Client: The target is a bacterial ACT domain-containing protein.

Target sequence: MAVTVKKVSIWRTEVEDRPGTLARVLEPLAGAGADLKVVMGYRYPGEGSRAAIEVYPVSGKKLTAAAQSAGLSPVSIPTLLVEGDDRPGLGQKLSAALGEGGINISYVVAQVVGRKFSAVYGFPAGTDAARASALIKKAAAPPPKPAKRKKPAKRKKK

Starting binder sequence: DVRWLVYVVRVRNGKVTVTVENPEDVEEVEAELEDDGRIARIRFKLKDGTVVRTVIMFNPPPDYEWLVVVKVRRRRS

Backbone model:
């Protein structure tokens, strides 16, 4: 089974890291009908109480306005969203293909829910996202079926 | 119908801690670190039997706490 790979525009806000912050950011998006595929948050311990919340997708007039009101704005960090059916070792295989292709990865967050795989790959600025996407698609592709098929028997009926 | 699993993964001082926003939905949670803390593996078993596995790879340098929020979408049938 192949995967789908999309170059995605992540929307980000920086917030104080305190209880309820995630809900406060997400509530307006939910009210605008968001169907988020990606929700991430992170912080650096040496930065006091600062954190970042990142979401995807943000599209359409209503949701975009809600996201902007929540303090979110799009980031230009090259980011790929990979989705498909899970297989043993899929995540490791994809990461290995990127490394063998000379592509640095800033972060990966991969998850499997039931049989569904999804992963967000963040890359350093200037990374060739199209090439990264191609490497991922090739690594996830199943082997081609053998071309050897039996010829149909030559039988004549009356 | 969409249900969300929202949790925070904190990695610091070679240890991983997982805090679940709605713990009443979760039966089990396990977490471990690999590769000198560069890989965190988290496994949830939800009360409806759903298993969620998360892997975070290529973490920042060791002086960071990596706070990750992963939203998991599942559907009732």
């Amino acid at each position: 089974m192949a995967v789908t790979v999309k170059k995605v525009s992540i929307w980000r806000t920086e917030v104080e890291d305190r209880p309820g912050t995630l809900a406060r950011v997400l509530e307006p998006l939910a009210g605008a009908g968001a169907d988020l595929k990606v929700v991430m948050g992170y912080r650096y311990p040496g930065e006091g109480s600062r954190a970042a919340i990142e979401v995807y997708p943000v599209s359409g007039k209503k949701l975009t306005a809600a996201a902007q009101s929540a303090g979110l704005s799009p980031v230009s960090i090259p980011t790929l969203l990979v989705e498909g059916d899970d297989r043993p070792g899929l995540g490791q295989k994809l990461s290995a293909a990127l490394g063998e292709g000379g592509i640095n990865i800033s972060y990966v967050v991969a998850q499997v829910v039931g049989r569904k795989f999804s992963a967000v790959y963040g890359f350093p600025a200037g990374t060739d996202a199209a090439r990264a996407s191609a490497l991922i698609k090739k690594a996830a592709a199943p082997p081609p079926k053998p071309a050897k098929r039996k010829k149909p028997a030559k039988r004549k009926k009356k | 119908d969409v249900r969300w699993l929202v949790y925070v993964v904190r990695v610091r001082n070679g240890k991983v801690t997982v805090t679940v926003e709605n713990p009443e939905d979760v039966e089990e949670v396990e977490a471990e670190l690999e590769d000198d803390g560069r890989i965190a593996r988290i496994r949830f078993k939800l009360k409806d039997g759903t298993v969620v596995r998360t892997v975070i790879m290529f973490n920042p340098p060791p002086d960071y706490e990596w706070l990750v929020v992963v939203k998991v979408r599942r559907r009732r049938s």

Consultant: All structures and outcomes here are computed predictions, with no experiment behind them.

Client: The first step changes the binder's R to Y at position 10 and R to N at position 53. What happens?

Consultant: Predicted affinity holds level. Position 10, in strand 1, has no lasting target contact either way. In strand 5, N53 keeps the backbone hydrogen bond to target V112, but loses arginine's packing there and its salt bridge to target D86. Those side-chain contacts seem dispensable. The starting design remains the running best.

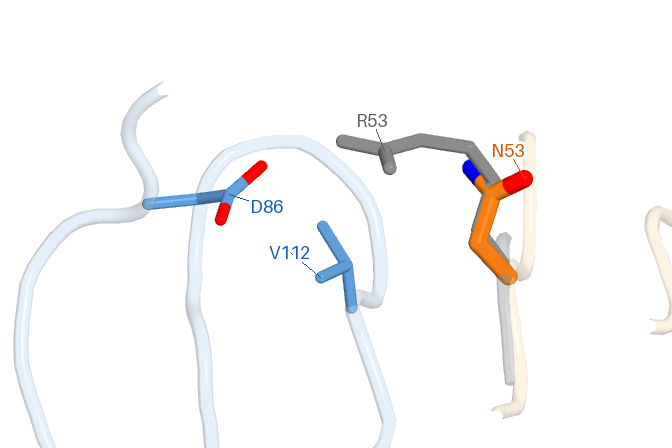
R to N at position 53, with the old side chain gray, the new one orange, and target D86 and V112 blue. Each close-up shows one of several predicted models, with close polar atoms joined by dashes; only those that persist from model to model count as bonds in the text.

Client: What about R to F at position 10?

Consultant: It is predicted to be harmless, but brings no gain and is not kept. Like arginine, the aromatic ring finds no steady partner on the target.

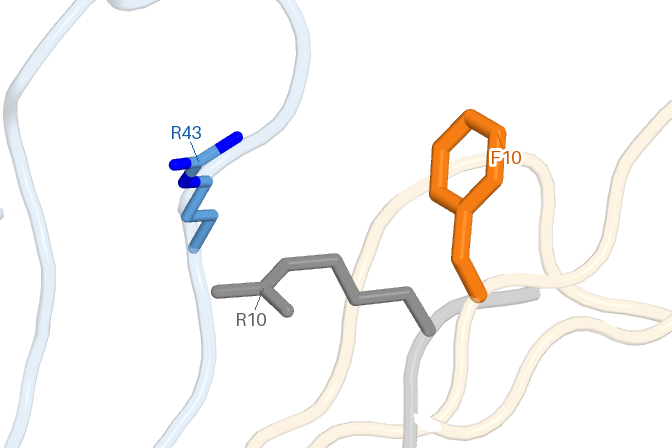
R to F at position 10, shown with target R43.

Client: Next come R to W at position 53, T to V at 54, M to V at 57 and Y to M at 64.

Consultant: Predicted affinity falls, so the set is dropped. W53 loses the salt bridge to target D86 and the packing against V112. Binder V54 and M64 gain packing against target Q111 and P45, respectively, while V57 still meets target V108. Bulky tryptophan or the shorter valine at 57 may fit poorly, but their effects cannot be separated.

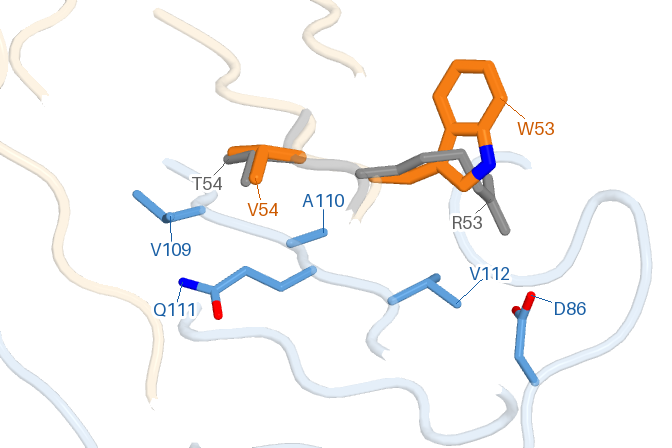
R to W at position 53 and T to V at 54, with target D86 and V109 through V112.

Client: And R to E at position 73, in strand 6?

Consultant: Expected affinity is about the same, and R73 stays. Reversing the charge removes a salt bridge to target D35, which suggests that this pairing contributes little.

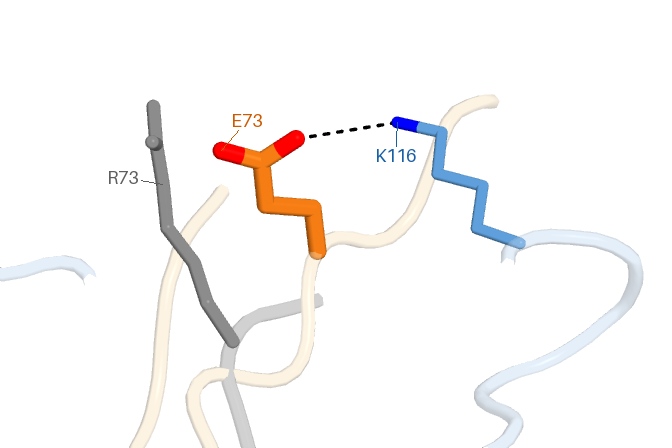
R to E at position 73 with target K116, the old binder overlaid on the new pose.

Client: What does R to Y at position 10 do alone?

Consultant: It leaves predicted binding essentially unchanged and is set aside. Neither side chain settles against the target, as with phenylalanine earlier.

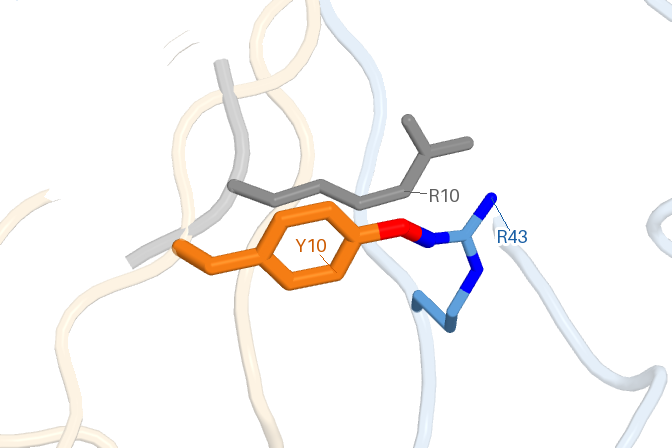
R to Y at position 10, shown with target R43.

Client: Now take V to A at position 6, V to N at 51, R to N at 53 and F to Y at 58.

Consultant: The combination is predicted to be neutral, so the running best stands. A6 gives up a glancing touch with target L22, N53 again loses the bridge to target D86, and Y58 rests more fully against target Y107. N51 retains the hydrogen bond to target G114, a backbone bond that needs no particular side chain.

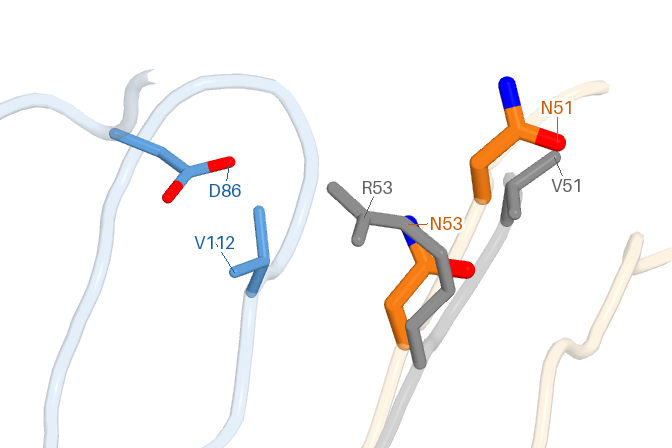
R to N at position 53 and V to N at 51, with target D86 and V112.

Client: How does P to R at position 60 fare?

Consultant: Predicted affinity rises, making this the running best. Neither residue holds a steady target contact, so contacts do not explain the gain. The position lies in the loop between strands 5 and 6, where removing proline's rigid ring might let the backbone adjust.

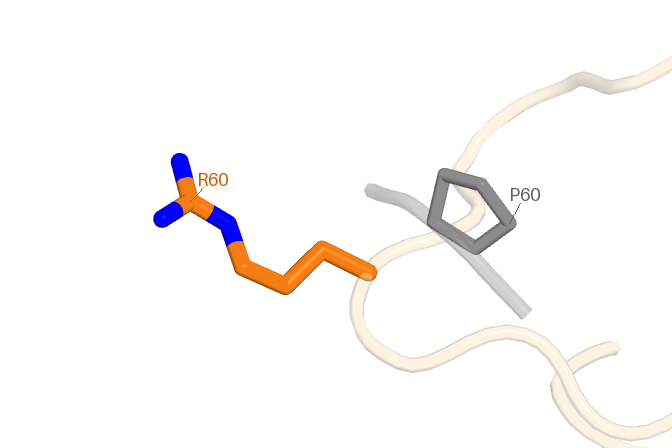
P to R at position 60, with no target residue near enough to draw.

Client: On that background, what about M to V at position 57 and L to S at 67?

Consultant: The pair is predicted to impair binding and is discarded. V57 still touches target V108 but no longer reaches I105. In strand 6, S67 keeps its contacts with target G41 but loses leucine's packing against target L22. The backbone hydrogen bonds survive, so lost hydrophobic reach at either position is a plausible cause.

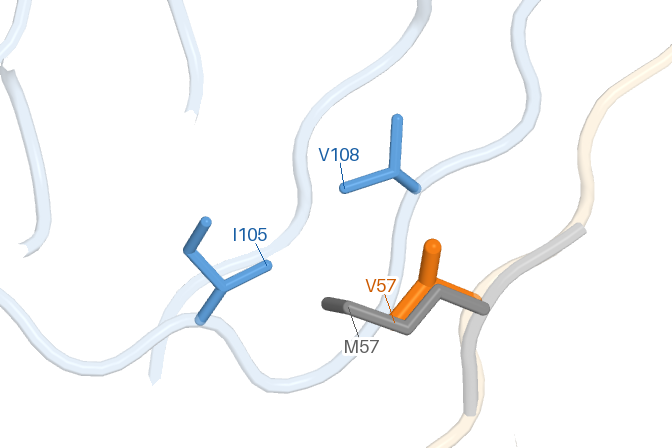
M to V at position 57, with target I105 and V108.

Client: And V to K at position 51 with F to Y at 58?

Consultant: Predicted affinity hardly moves, and neither is carried forward. K51 preserves the backbone bond to target G114. Where F58 lies against target Y107, Y58 only grazes it, along with target Y42 and S106. Close aromatic packing here appears optional.

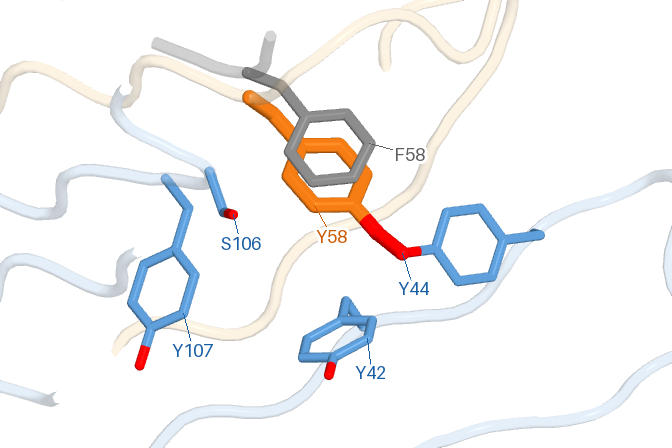
F to Y at position 58, with target Y42, Y44, S106 and Y107.

Client: The next step pairs R to E at position 53 with L to D at 67.

Consultant: That is expected to reduce affinity sharply, so both are dropped. E53 replaces the salt bridge to target D86 with a like charge, and D67 loses the packing against target L22. Elsewhere, binder M57 loses target I105 and binder W66 loses target Y107 and V109, although V68 gains target M40. A charge in leucine's hydrophobic site may unsettle the interface, but E53 could share the blame.

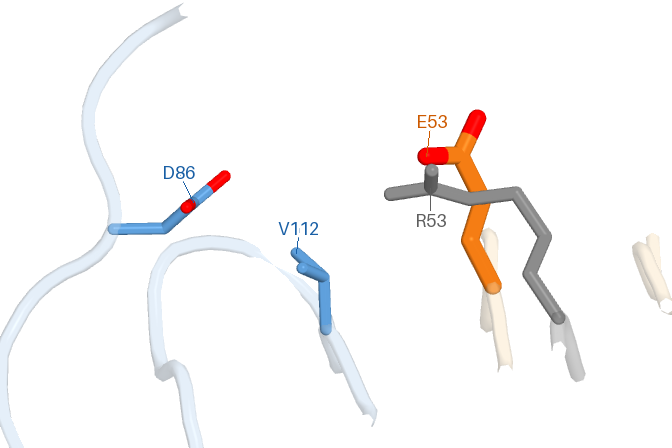
R to E at position 53, with target D86 and V112.

Client: What about V to T at position 55, in strand 5?

Consultant: The mutation is predicted to be harmless, though it is not adopted. Threonine has valine's branched shape, which suits a strand, and keeps the backbone bond to target A110.

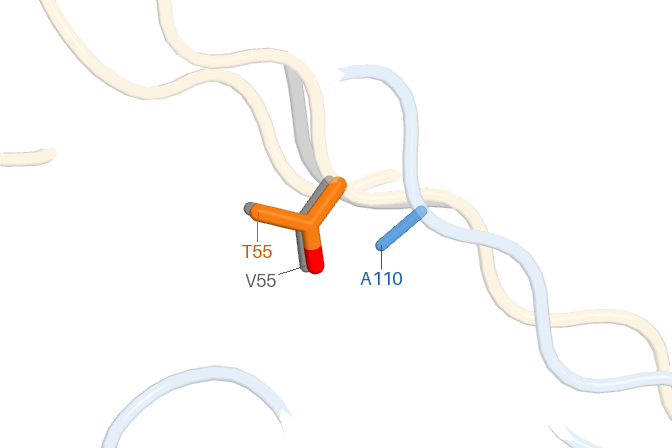
V to T at position 55, with target A110.

Client: And L to V at position 33, in strand 3?

Consultant: No real change in affinity is predicted, so leucine stays. Neither residue engages the target.

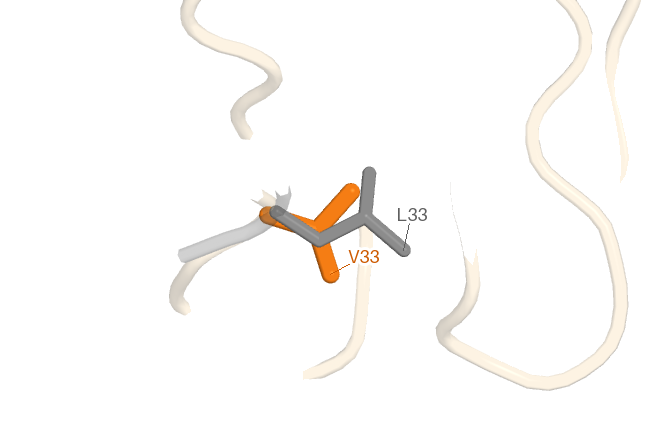
L to V at position 33, with no target residue near enough to draw.

Client: Suppose V to T at position 55 comes with F to D at 58.

Consultant: Together they are predicted to improve binding, and both join the running best. T55 keeps its backbone bond to target A110. D58 only brushes target S106 and Y107, giving up the ring's packing, while binder R60 now settles against S106. Since T55 alone is neutral, the gain points to D58, by itself or with T55. A small acidic neighbor may help position R60.

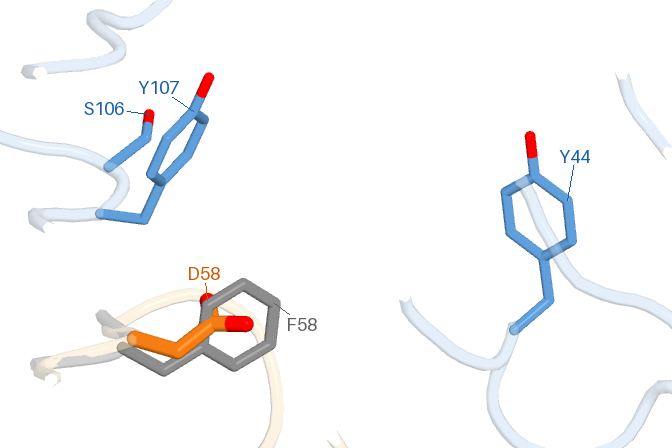
F to D at position 58, with target Y44, S106 and Y107.

Client: Next are R to I at position 60, E to N at 65, L to N at 67 and V to S at 69.

Consultant: Predicted affinity falls steeply, and none is kept. I60 loses arginine's packing against target S106 and Y107. N65 still touches target R43, but without the salt bridge or backbone bond. N67 loses target L22, whereas S69 retains its contacts with target V39. The cost probably reflects several of these losses across the loop and strand 6.

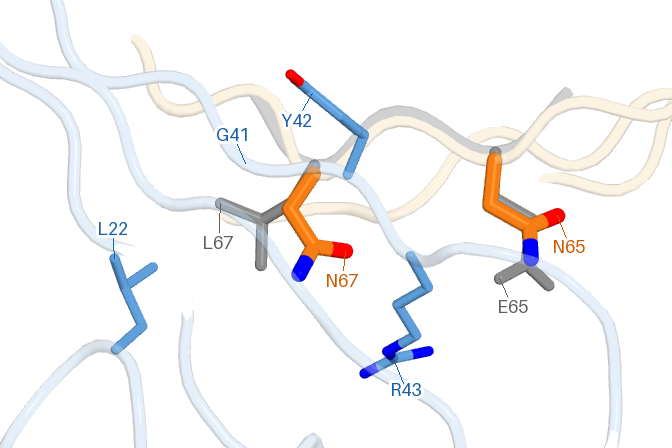
L to N at position 67 and E to N at 65, with target L22, G41, Y42 and R43.

Client: How about E to L at position 21 and Y to W at 64?

Consultant: This pair is expected to enhance affinity and becomes part of the running best. Loop position 21 makes no stable target contact before or after. In strand 6, W64 lies against target Y44, where the binder's tyrosine has no steady partner. The larger ring is a plausible explanation, though neither mutation is tested alone.

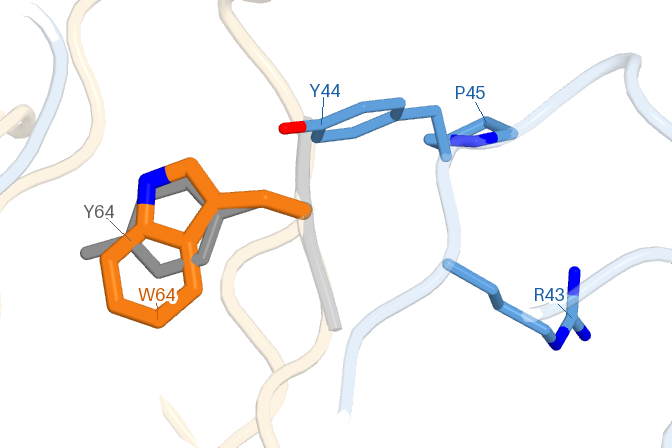
Y to W at position 64, with target R43, Y44 and P45.

Client: Then T to M at position 55, I to W at 56, M to Y at 57 and S to W at 77?

Consultant: They are predicted to diminish binding greatly, leaving the running best unchanged. Positions 55 to 57 keep their target partners, Y57 even adds packing against target V108, and W77 makes no lasting contact. However, the binder's loop loses its hold: N59 no longer bonds to target I105, R60 leaves target S106, and P61 leaves target Y44. Extra bulk in strand 5 may displace that loop.

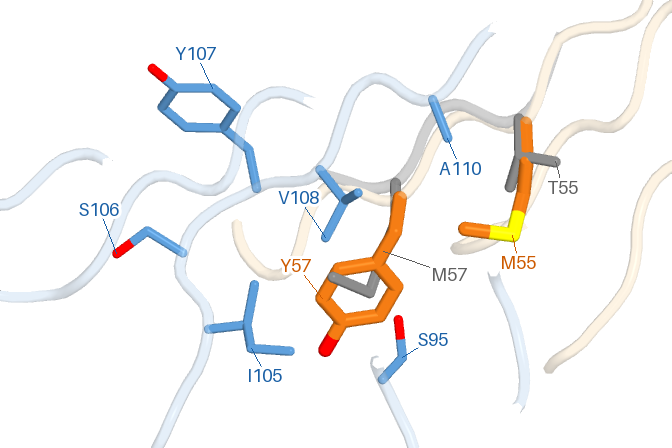
M to Y at position 57 and T to M at 55, with target S95, I105 through V108, and A110.

Client: What follows from M to Q at position 57, D to A at 58, N to Y at 59 and P to E at 61?

Consultant: The set is predicted to be very harmful and is rejected. Q57 lies against target V108 instead of I105. A58 cannot make the hydrogen bond that D58 now forms with target Y44, and E61 loses proline's contact with that ring. Y59 trades a hydrogen bond to target I105 for packing. Binder R60 loses its bond to Y44 and its packing against target S106, and binder D63 leaves target P45. A new bond from binder K71 to the backbone of target L36 apparently cannot offset the disrupted loop.

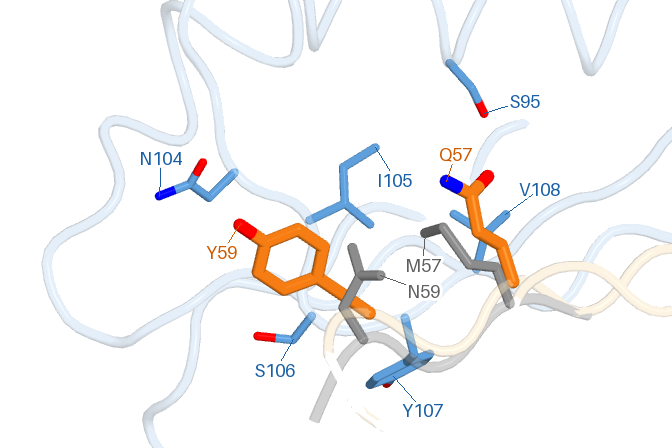
M to Q at position 57 and N to Y at 59, with target S95 and N104 through V108.

Client: And N to D at position 13, K to R at 15, T to Q at 50 and P to S at 61?

Consultant: These are predicted to boost binding, and all are carried forward. Positions 13, in a loop, and 15, in strand 2, have no steady target contact, and Q50 loses a faint touch with target V113. S61 rests against target Y44 as proline does. The contacts leave this gain unexplained.

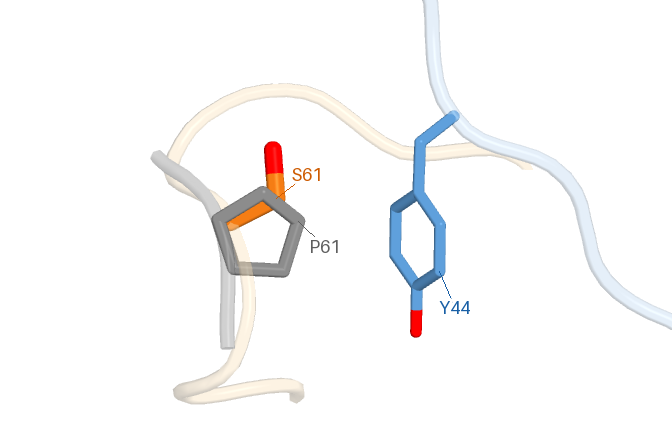
P to S at position 61, with target Y44.

Client: Which design is best overall?

Consultant: The one from that step, with a confidently modelled interface and predicted binding far better than at the start.

Final sequence: DVRWLVYVVRVRDGRVTVTVLNPEDVEEVEAELEDDGRIARIRFKLKDGQVVRTTIMDNRSPDWEWLVVVKVRRRRS

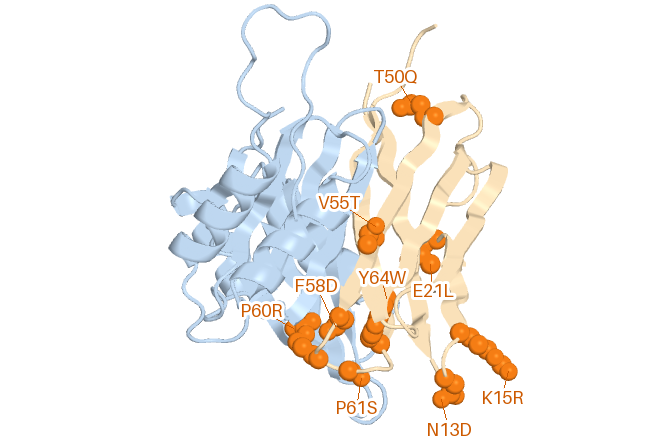
The final complex, with the target pale blue, the binder pale orange and the side chains that differ from the start as orange spheres.

Client: So what does this target want from a binder?

Consultant: The predictions favor strands that pair with the target's own through backbone hydrogen bonds: binder strand 5 along target V108 to V112, and strand 6 along target V39 to R43. Hydrophobic side chains line this pairing, with binder I56, W66 and V68 against target V109, and binder V52 and V72 against target V113.

They also favor methionine at 57 reaching target I105, leucine at 67 reaching target L22, and glutamate at 65 beside target R43, though the evidence comes from combined mutations. Around target Y44, S106 and Y107, the preferred arrangement has small hydrogen-bonding residues at binder positions 58 and 59, arginine at 60 and a large aromatic at 64.

The salt bridges from binder positions 53 and 73 look optional, and positions 10, 33 and 51 tolerate the substitutions tried. The predictions argue against combinations that put a polar or charged residue at 67, replace methionine at 57, crowd positions 55 to 57, or strip the adjoining loop of its contacts.